How does a small protein grip a surface that mixes greasy side chains with polar groups that water already satisfies? It has to cover the former while offering partners to any of the latter that it buries. That is the problem at this site, a short helix and its neighbouring loops on a C-glycoside deglycosidase beta subunit domain-containing protein from Thermoproteaceae.

The target sequence: MLPPTVLRQLYVQGSLANTPEGATFKLRNSLAPATVTGMEIAVDGQKVPAEKIYVVVRGEKKPASELASTGYKFNVRDEVTVLLQGVTLSPGAHKIDIKAKTKEWGELSFDVTDTPR

The starting design, a 92-residue minibinder that faces the site with a beta sheet: MILKFLKEILKNDGQEVIKLEALPNPERPDIKVWAFFHKVAENELELYLMMIDRGKPYLMSFKVKDFDDFLEKLREIISKITGEDVDVEVLN

Here is the predicted structure of the unmutated complex.
């Protein structure tokens, strides 16, 4: 049973943006603590290569794969920026598919629609 | 045992979810509960439960009729998982 309404609360609506390095969006944990061990992102049905996914925490950019190898503790009220390196989004709405593998809760999957600012 | 819950309304992109988070209980500080009351579809409401008891995670969902039913089902499931006679109190 998928809880898309609940999982979508993780996404900061309106946070999608183009930057010189690529597209970014923000996730804020409004739910429960999780230890993230994997992350997959697709934009408009196109999977972003794993090596192009970065997480920015307190201004420090790290590959998502590096965080996943040690387990990333995503606590309640923590906010992270996800950077999709080399992705540039056209004006208008885009579908972002987000999948996270966690130690506690298994694989959590949802999608959102946002417009890049 | 009484588990006391803080209520928070989560709003994102026109979707509302009522979140209940259990305060630590000194009798069982190992019990952690995050419960969500939300609309799955038109006329379909759900309890989504994320819980840790004795270090073991539980992820469950159940259809509910309304918020009172959500609270009763929450009480029943927590009592069943923990083996305790648990009451639920929502703090305003």
């Amino acid at each position: 049973m998928l809880p898309p309404t609940v999982l979508r609360q993780l996404y900061v609506q309106g946070s999608l943006a183009n930057t010189p390095e690529g597209a970014t969006f923000k996730l804020r944990n409004s739910l429960a603590p999780a230890t993230v061990t994997g992350m997959e992102i697709a934009v408009d049905g196109q999977k972003v290569p794993a090596e192009k996914i970065y997480v920015v925490v307190r201004g420090e950019k790290k590959p998502a794969s590096e965080l996943a190898s040690t387990g990333y503790k995503f606590n309640v009220r923590d906010e992270v920026t996800v950077l999709l390196q080399g992705v540039t989004l056209s004006p208008g709405a885009h579908k972002i598919d987000i999948k996270a593998k966690t130690k506690e809760w298994g694989e959590l999957s949802f999608d959102v629609t946002d417009t890049p600012r | 045992m009484i588990l006391k819950f803080l209520k928070e309304i989560l709003k994102n992109d026109g979707q509302e979810v009522i979140k209940l988070e259990a305060l630590p209980n000194p009798e069982r500080p190992d019990i952690k509960v995050w419960a969500f009351f939300h609309k799955v579809a038109e006329n379909e409401l759900e309890l989504y439960l994320m819980m840790i008891d004795r270090g073991k995670p539980y992820l469950m969902s159940f259809k509910v009729k309304d918020f009172d039913d959500f609270l009763e089902k929450l009480r029943e499931i927590i009592s069943k998982i923990t083996g305790e006679d648990v009451d639920v109190e929502v703090l305003n």

All structures and binding outcomes here come from computation, and none from measurement. Each mutant is made from the best design so far, called the working design.

Q: The first mutant combines K11R, Q15E and Y58W. The binder's Gln15, on strand 2, rests against target Thr5, while Lys11 and Tyr58 only graze target Gln9 and Trp105, respectively. Would this mutant bind less well than the start?

A: No, it is predicted to bind better, and it becomes the working design. Glu15 keeps the Thr5 contact and adds a salt bridge to target Arg8, while Arg11 and Trp58 remain marginal. The new charge pair is a plausible cause, though the three edits are not separated.

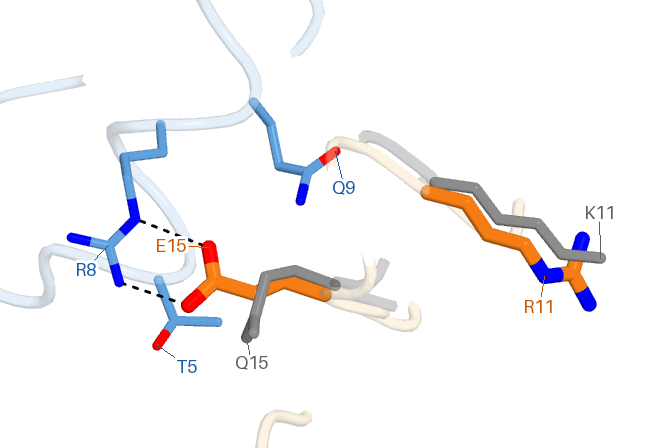
Q15E and K11R near target Thr5, Arg8 and Gln9, with old side chains gray, new ones orange and target residues blue. Only one of the repeated predictions is pictured each time, with dashes for its possible hydrogen bonds; a bond that most other predictions lack is treated as absent in the text.

Q: The binder's Met51, on strand 4, only brushes target Trp105. How would M51I change the interaction?

A: It likely wouldn't change it, according to the model, and Met51 stays. Isoleucine is just as peripheral, and although nearby binder residues pick up target Leu2, other contacts lapse.

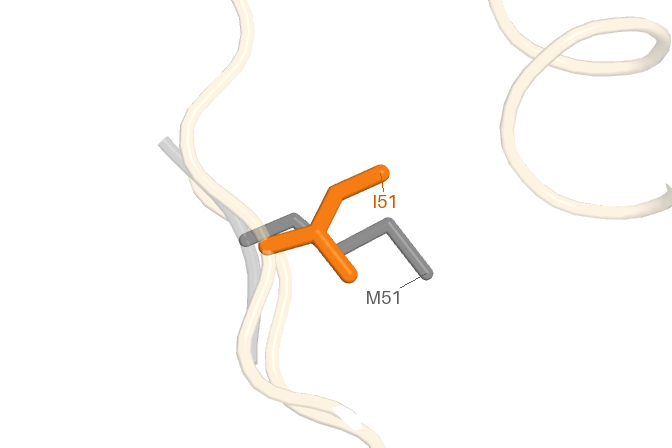
M51I, with no target residue near enough to draw.

Q: On binder strand 1, Leu10 lies against target Gln9 and Ser30. Weaker or stronger: the binder with L10Y?

A: Far weaker in the prediction, so leucine stays. Tyrosine meets the same two residues, but binder Asn12 loses its packing against Gln9. The larger ring may disturb the local fit, though the contacts hardly explain so large a drop.

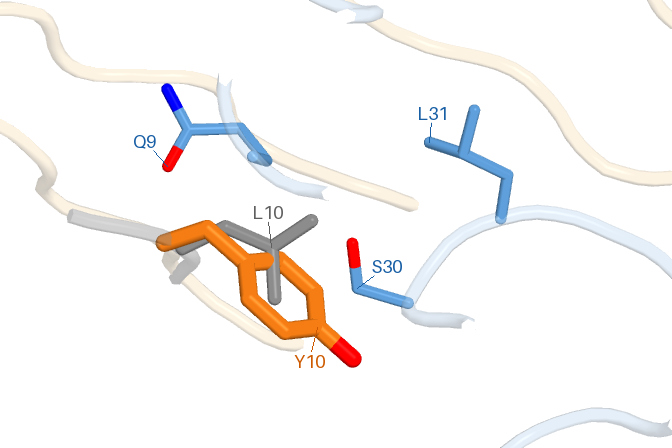
L10Y beside target Gln9, Ser30 and Leu31.

Q: Take N12Q, W34M and H38I together. The binder's Asn12, on strand 1, hydrogen-bonds to the backbone of target Arg8 and Tyr11 and leans on Gln9. On strand 3, Trp34 covers target Ala32, Pro33 and Trp105, and His38 meets target Val6. Do these edits weaken or strengthen binding?

A: They greatly weaken predicted binding and are dropped. Gln12 loses the backbone bonds and lies against target Thr5, Met34 meets target Leu31 instead of the old patch, and Ile38 touches target Pro3 and Val6. Both the lost bonds and the lost aromatic cover could matter, and this mutant cannot divide the blame.

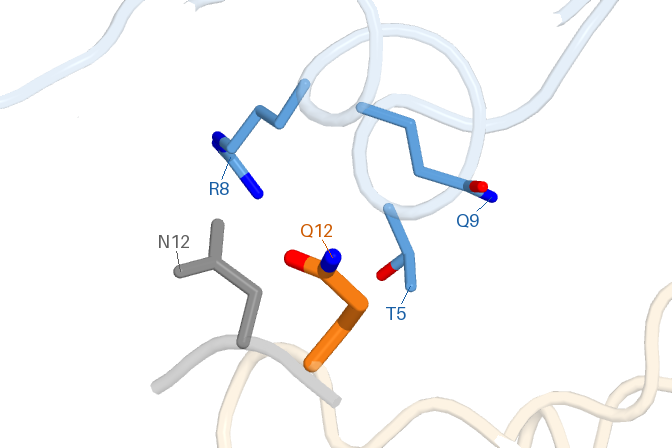
N12Q near target Thr5, Arg8 and Gln9, with the old binder laid onto the new pose.

Q: N12S changes only that asparagine, the partner of the target's Arg8 and Tyr11 backbone. Does it make the association less stable?

A: Yes, the modelled association becomes much less stable, and Asn12 stays. Serine finds no lasting contact, and binder Glu15 loses its salt bridge. A hydroxyl can hydrogen-bond, but this one is probably too short to bridge the groups that the amide reaches.

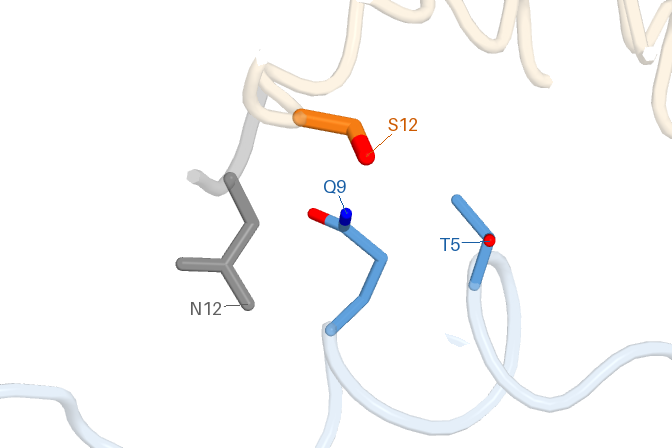
N12S near target Thr5 and Gln9, with the old binder laid onto the new pose.

Q: N12G removes the same backbone-bonding side chain altogether. Can you tell me if it compromises binding?

A: Yes, predicted binding is badly compromised, and the edit is discarded. Gly12 makes a main-chain hydrogen bond to target Gln9, but the bonds to Arg8 and Tyr11 are gone. Little else changes, which points to the asparagine side chain itself, although glycine's flexibility may add to the cost.

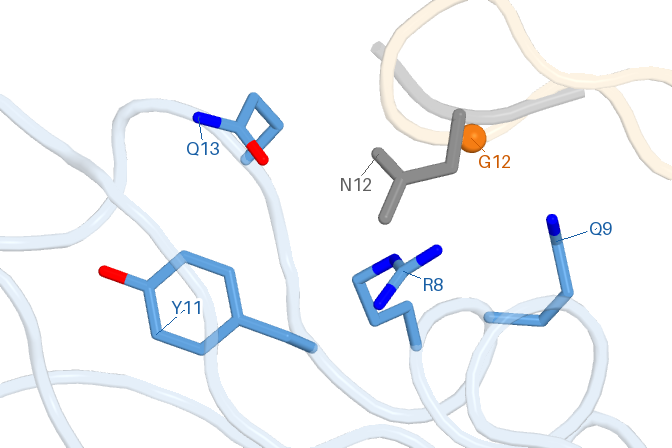
N12G with target Arg8, Gln9, Tyr11 and Gln13.

Q: The binder's own Met1, at the start of strand 1, has no lasting contact with the target. Would the M1E mutant bind less well than the working design?

A: Yes, far less well in the prediction, so Met1 stays. The model cannot place this mutant on the target with confidence, and the contacts offer no explanation. An effect on the binder's fold or charge is conceivable.

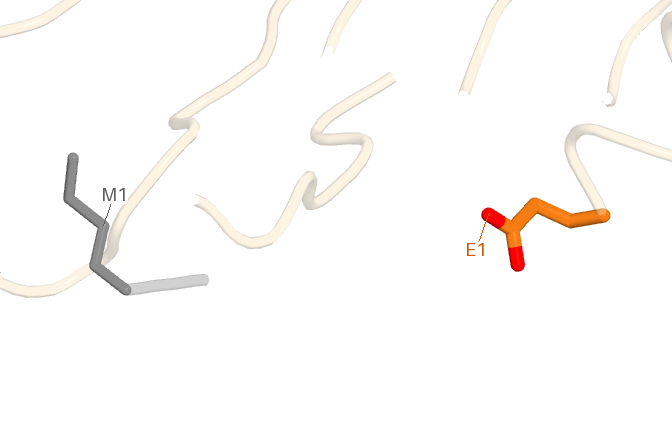
M1E laid onto the earlier design's pose, with no target residue near enough to draw.

Q: The binder's His38 sets its imidazole ring against Val6 of the target helix. How would H38A change the interaction?

A: It is expected to strengthen it, and H38A joins the working design. Alanine scarcely reaches Val6, but binder Val40 now meets target Pro3, and binder Tyr48 and Met50 meet target Leu2. Removing a polar ring from this greasy patch may let the surrounding sheet settle better.

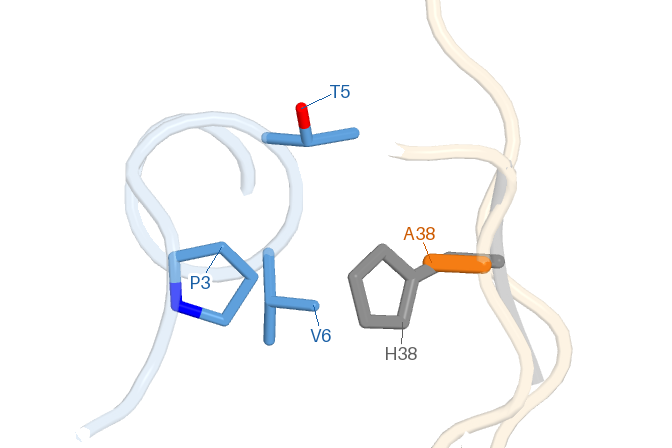
H38A beside target Pro3, Thr5 and Val6.

Q: The binder's Glu15 touches target Thr5, pairs with Arg8 and makes a backbone hydrogen bond to Gln9. Weaker or stronger: the binder with E15I?

A: Weaker, as computed, so glutamate stays. Isoleucine keeps the backbone bond but loses the salt bridge and the Thr5 contact. This supports the idea that Glu15 contributes to the first mutant's gain.

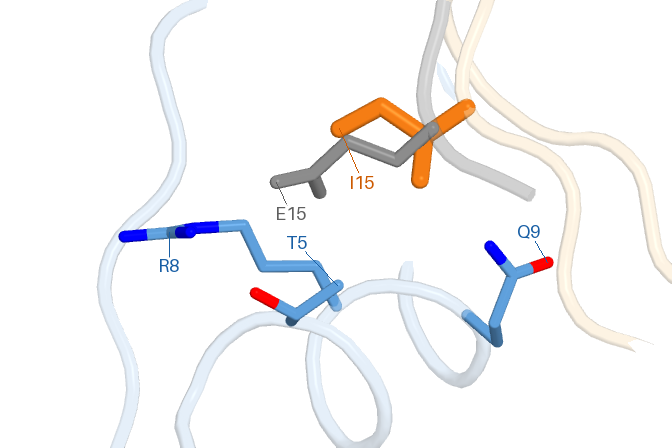
E15I with target Thr5, Arg8 and Gln9.

Q: Now combine N12D, E15Y and I52V. The binder's Asn12 bonds to the target backbone, Glu15 pairs with target Arg8, and Ile52, on strand 4, presses on target Trp105. Do these edits weaken or strengthen binding?

A: They weaken modelled binding sharply, and none is kept. Asp12 has no settled contact, while Tyr15 and Val52 only skim target Thr5 and Trp105, respectively. Aspartate has asparagine's shape but lacks its hydrogen-bond donor, which makes it a suspect, though all three edits may contribute.

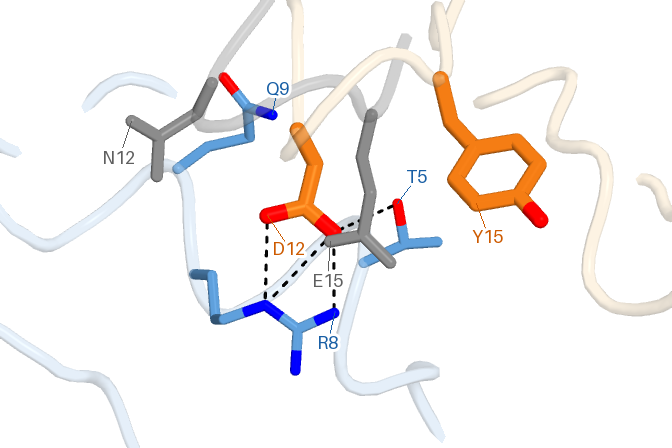
N12D and E15Y near target Thr5, Arg8 and Gln9, with the old binder laid onto the new pose.

Q: The binder's Ala38 makes only glancing contact with target Val6. Does A38L make the association less stable?

A: No, predicted stability is about the same, and alanine stays. Leucine reaches target Thr5 and Val6, while binder Val40 loses target Pro3, apparently an even trade. Since a bulky leucine is tolerated, histidine's drawback is more likely its polarity or shape than its size.

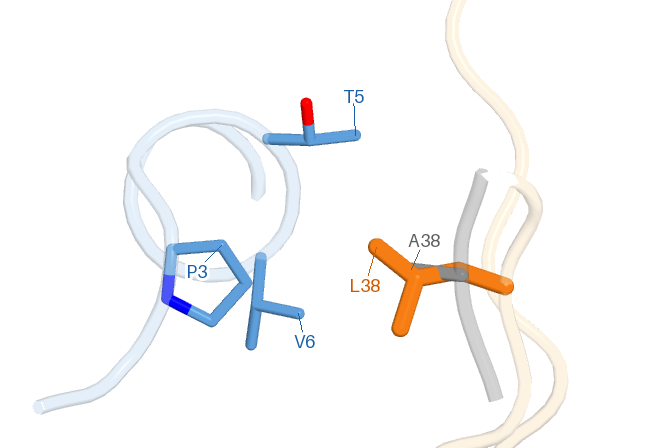
A38L beside target Pro3, Thr5 and Val6.

Q: On binder strand 2, Val17 sits against target Val6 and Gln9. Can you tell me if V17I compromises binding?

A: No, computed binding is intact, though no better, so valine stays. Isoleucine touches the same pair, suggesting room for an extra carbon but no reward for it.

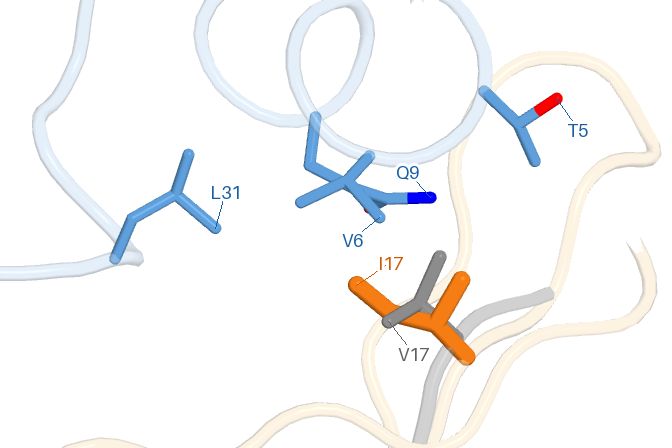
V17I among target Thr5, Val6, Gln9 and Leu31.

Q: Next door, the binder's Glu16 only grazes target Gln9. Would the E16K mutant bind less well than the working design?

A: No, about as well in the model, and Glu16 stays. Lysine holds no steady contact. Side chains alternate faces along a strand, so this one probably points away from the target, where reversing its charge matters little.

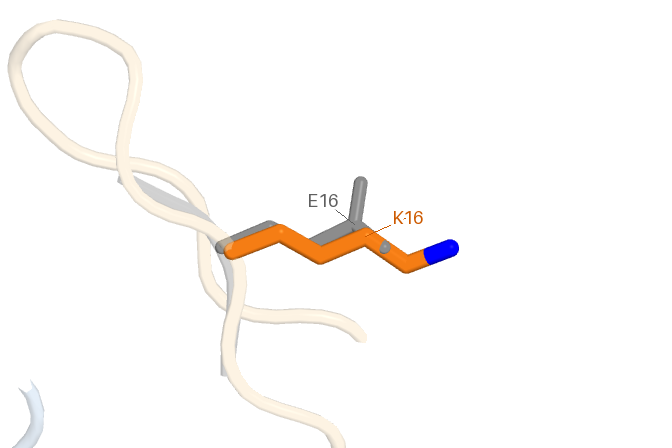
E16K, with no target residue near enough to draw.

Q: Consider R11Y, V17Y and P57K. The binder's Arg11 makes a backbone hydrogen bond to target Gln9, Val17 meets target Val6 and Gln9, and Pro57, on strand 5, rests on target Glu104 and Trp105. How would these edits change the interaction?

A: They are predicted to weaken it severely and are dropped. No reliable bound arrangement emerges, so there are no new contacts to read. A tyrosine at binder position 17 might crowd the helix, but the other edits cannot be cleared.

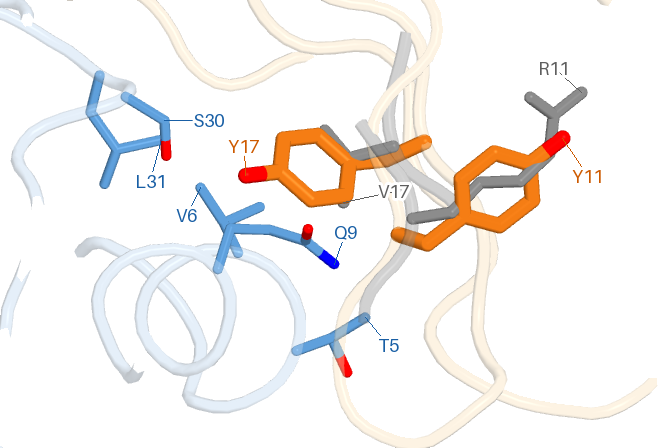
V17Y and R11Y laid onto the earlier design's pose, near target Thr5, Val6, Gln9, Ser30 and Leu31.

Q: The binder's Trp58, on strand 5, just brushes target Trp105. Weaker or stronger: the binder with W58F?

A: Neither, by prediction, and Trp58 stays. Phenylalanine is as marginal as tryptophan and the original tyrosine, so the choice of ring seems unimportant here.

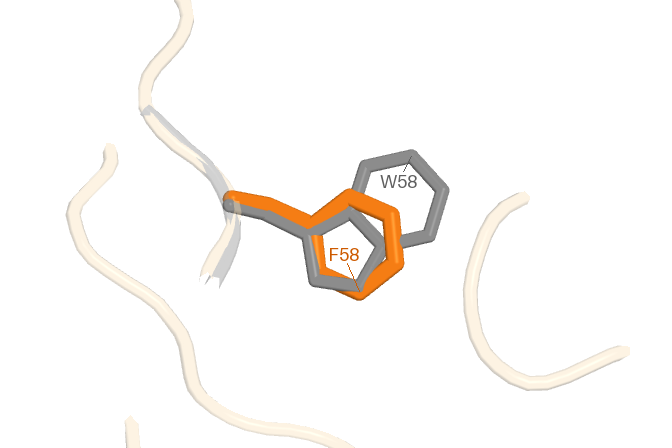
W58F, with no target residue near enough to draw.

Q: On binder strand 4, Tyr48 lies across target Leu2, Pro3 and Val6. Does Y48N weaken or strengthen binding?

A: It strengthens predicted binding and enters the working design. Asn48 keeps Leu2 and Pro3 but gives up Val6, and binder Ser61 gains a hydrogen bond to the backbone of target Met1. The smaller side chain may let the target's N-terminus lie closer to the sheet.

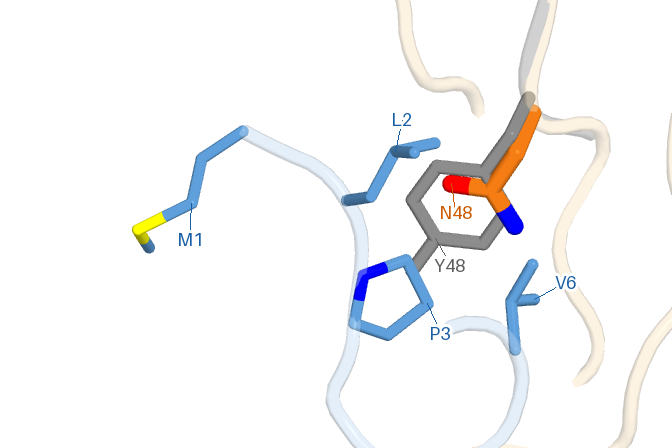
Y48N with target Met1, Leu2, Pro3 and Val6.

That mutant is the best overall. It carries K11R, Q15E, H38A, Y48N and Y58W, and is predicted to bind far better than the start, with a confidently modelled interface.

Its sequence: MILKFLKEILRNDGEEVIKLEALPNPERPDIKVWAFFAKVAENELELNLMMIDRGKPWLMSFKVKDFDDFLEKLREIISKITGEDVDVEVLN

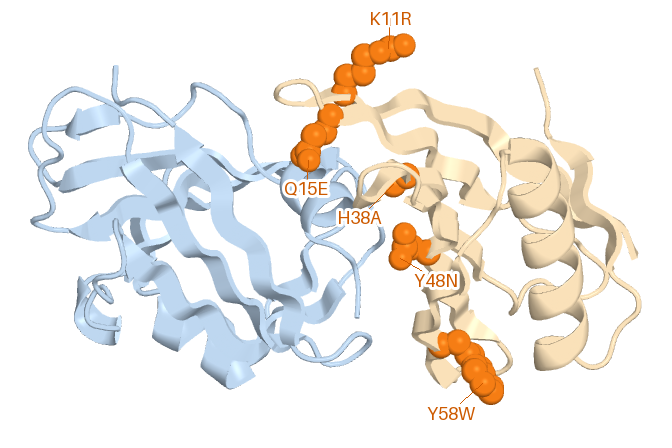
The whole final complex, with the target pale blue, the binder pale orange and side chains that differ from the start as orange spheres.

So what does this target want from a binder? At the polar end of the site, the predictions favor asparagine at binder position 12, bonded to the backbone of target Arg8 and Tyr11, and glutamate at 15, paired with Arg8. Around the helix they favor aliphatic side chains: leucine at 10, valine or isoleucine at 17, and alanine or leucine at 38. Beside the target's N-terminus, they prefer asparagine to tyrosine at 48.

The binder's Trp34, Phe36, Met50, Ile52, Pro57 and Leu59 supply nonpolar cover for the patch around target Leu31, Ala32, Pro33 and Trp105, while binder Lys19 bonds to the backbone of target Ser30 and Leu31, though none of these is tested alone. Binder positions 16, 51 and 58 tolerate the substitutions tried. The predictions argue against replacing Asn12, giving up the charge pair at 15, putting tyrosine at 10 and, less certainly, putting it at 17. They also disfavor glutamate at position 1, a reminder that a residue with no target contact is not always free to change.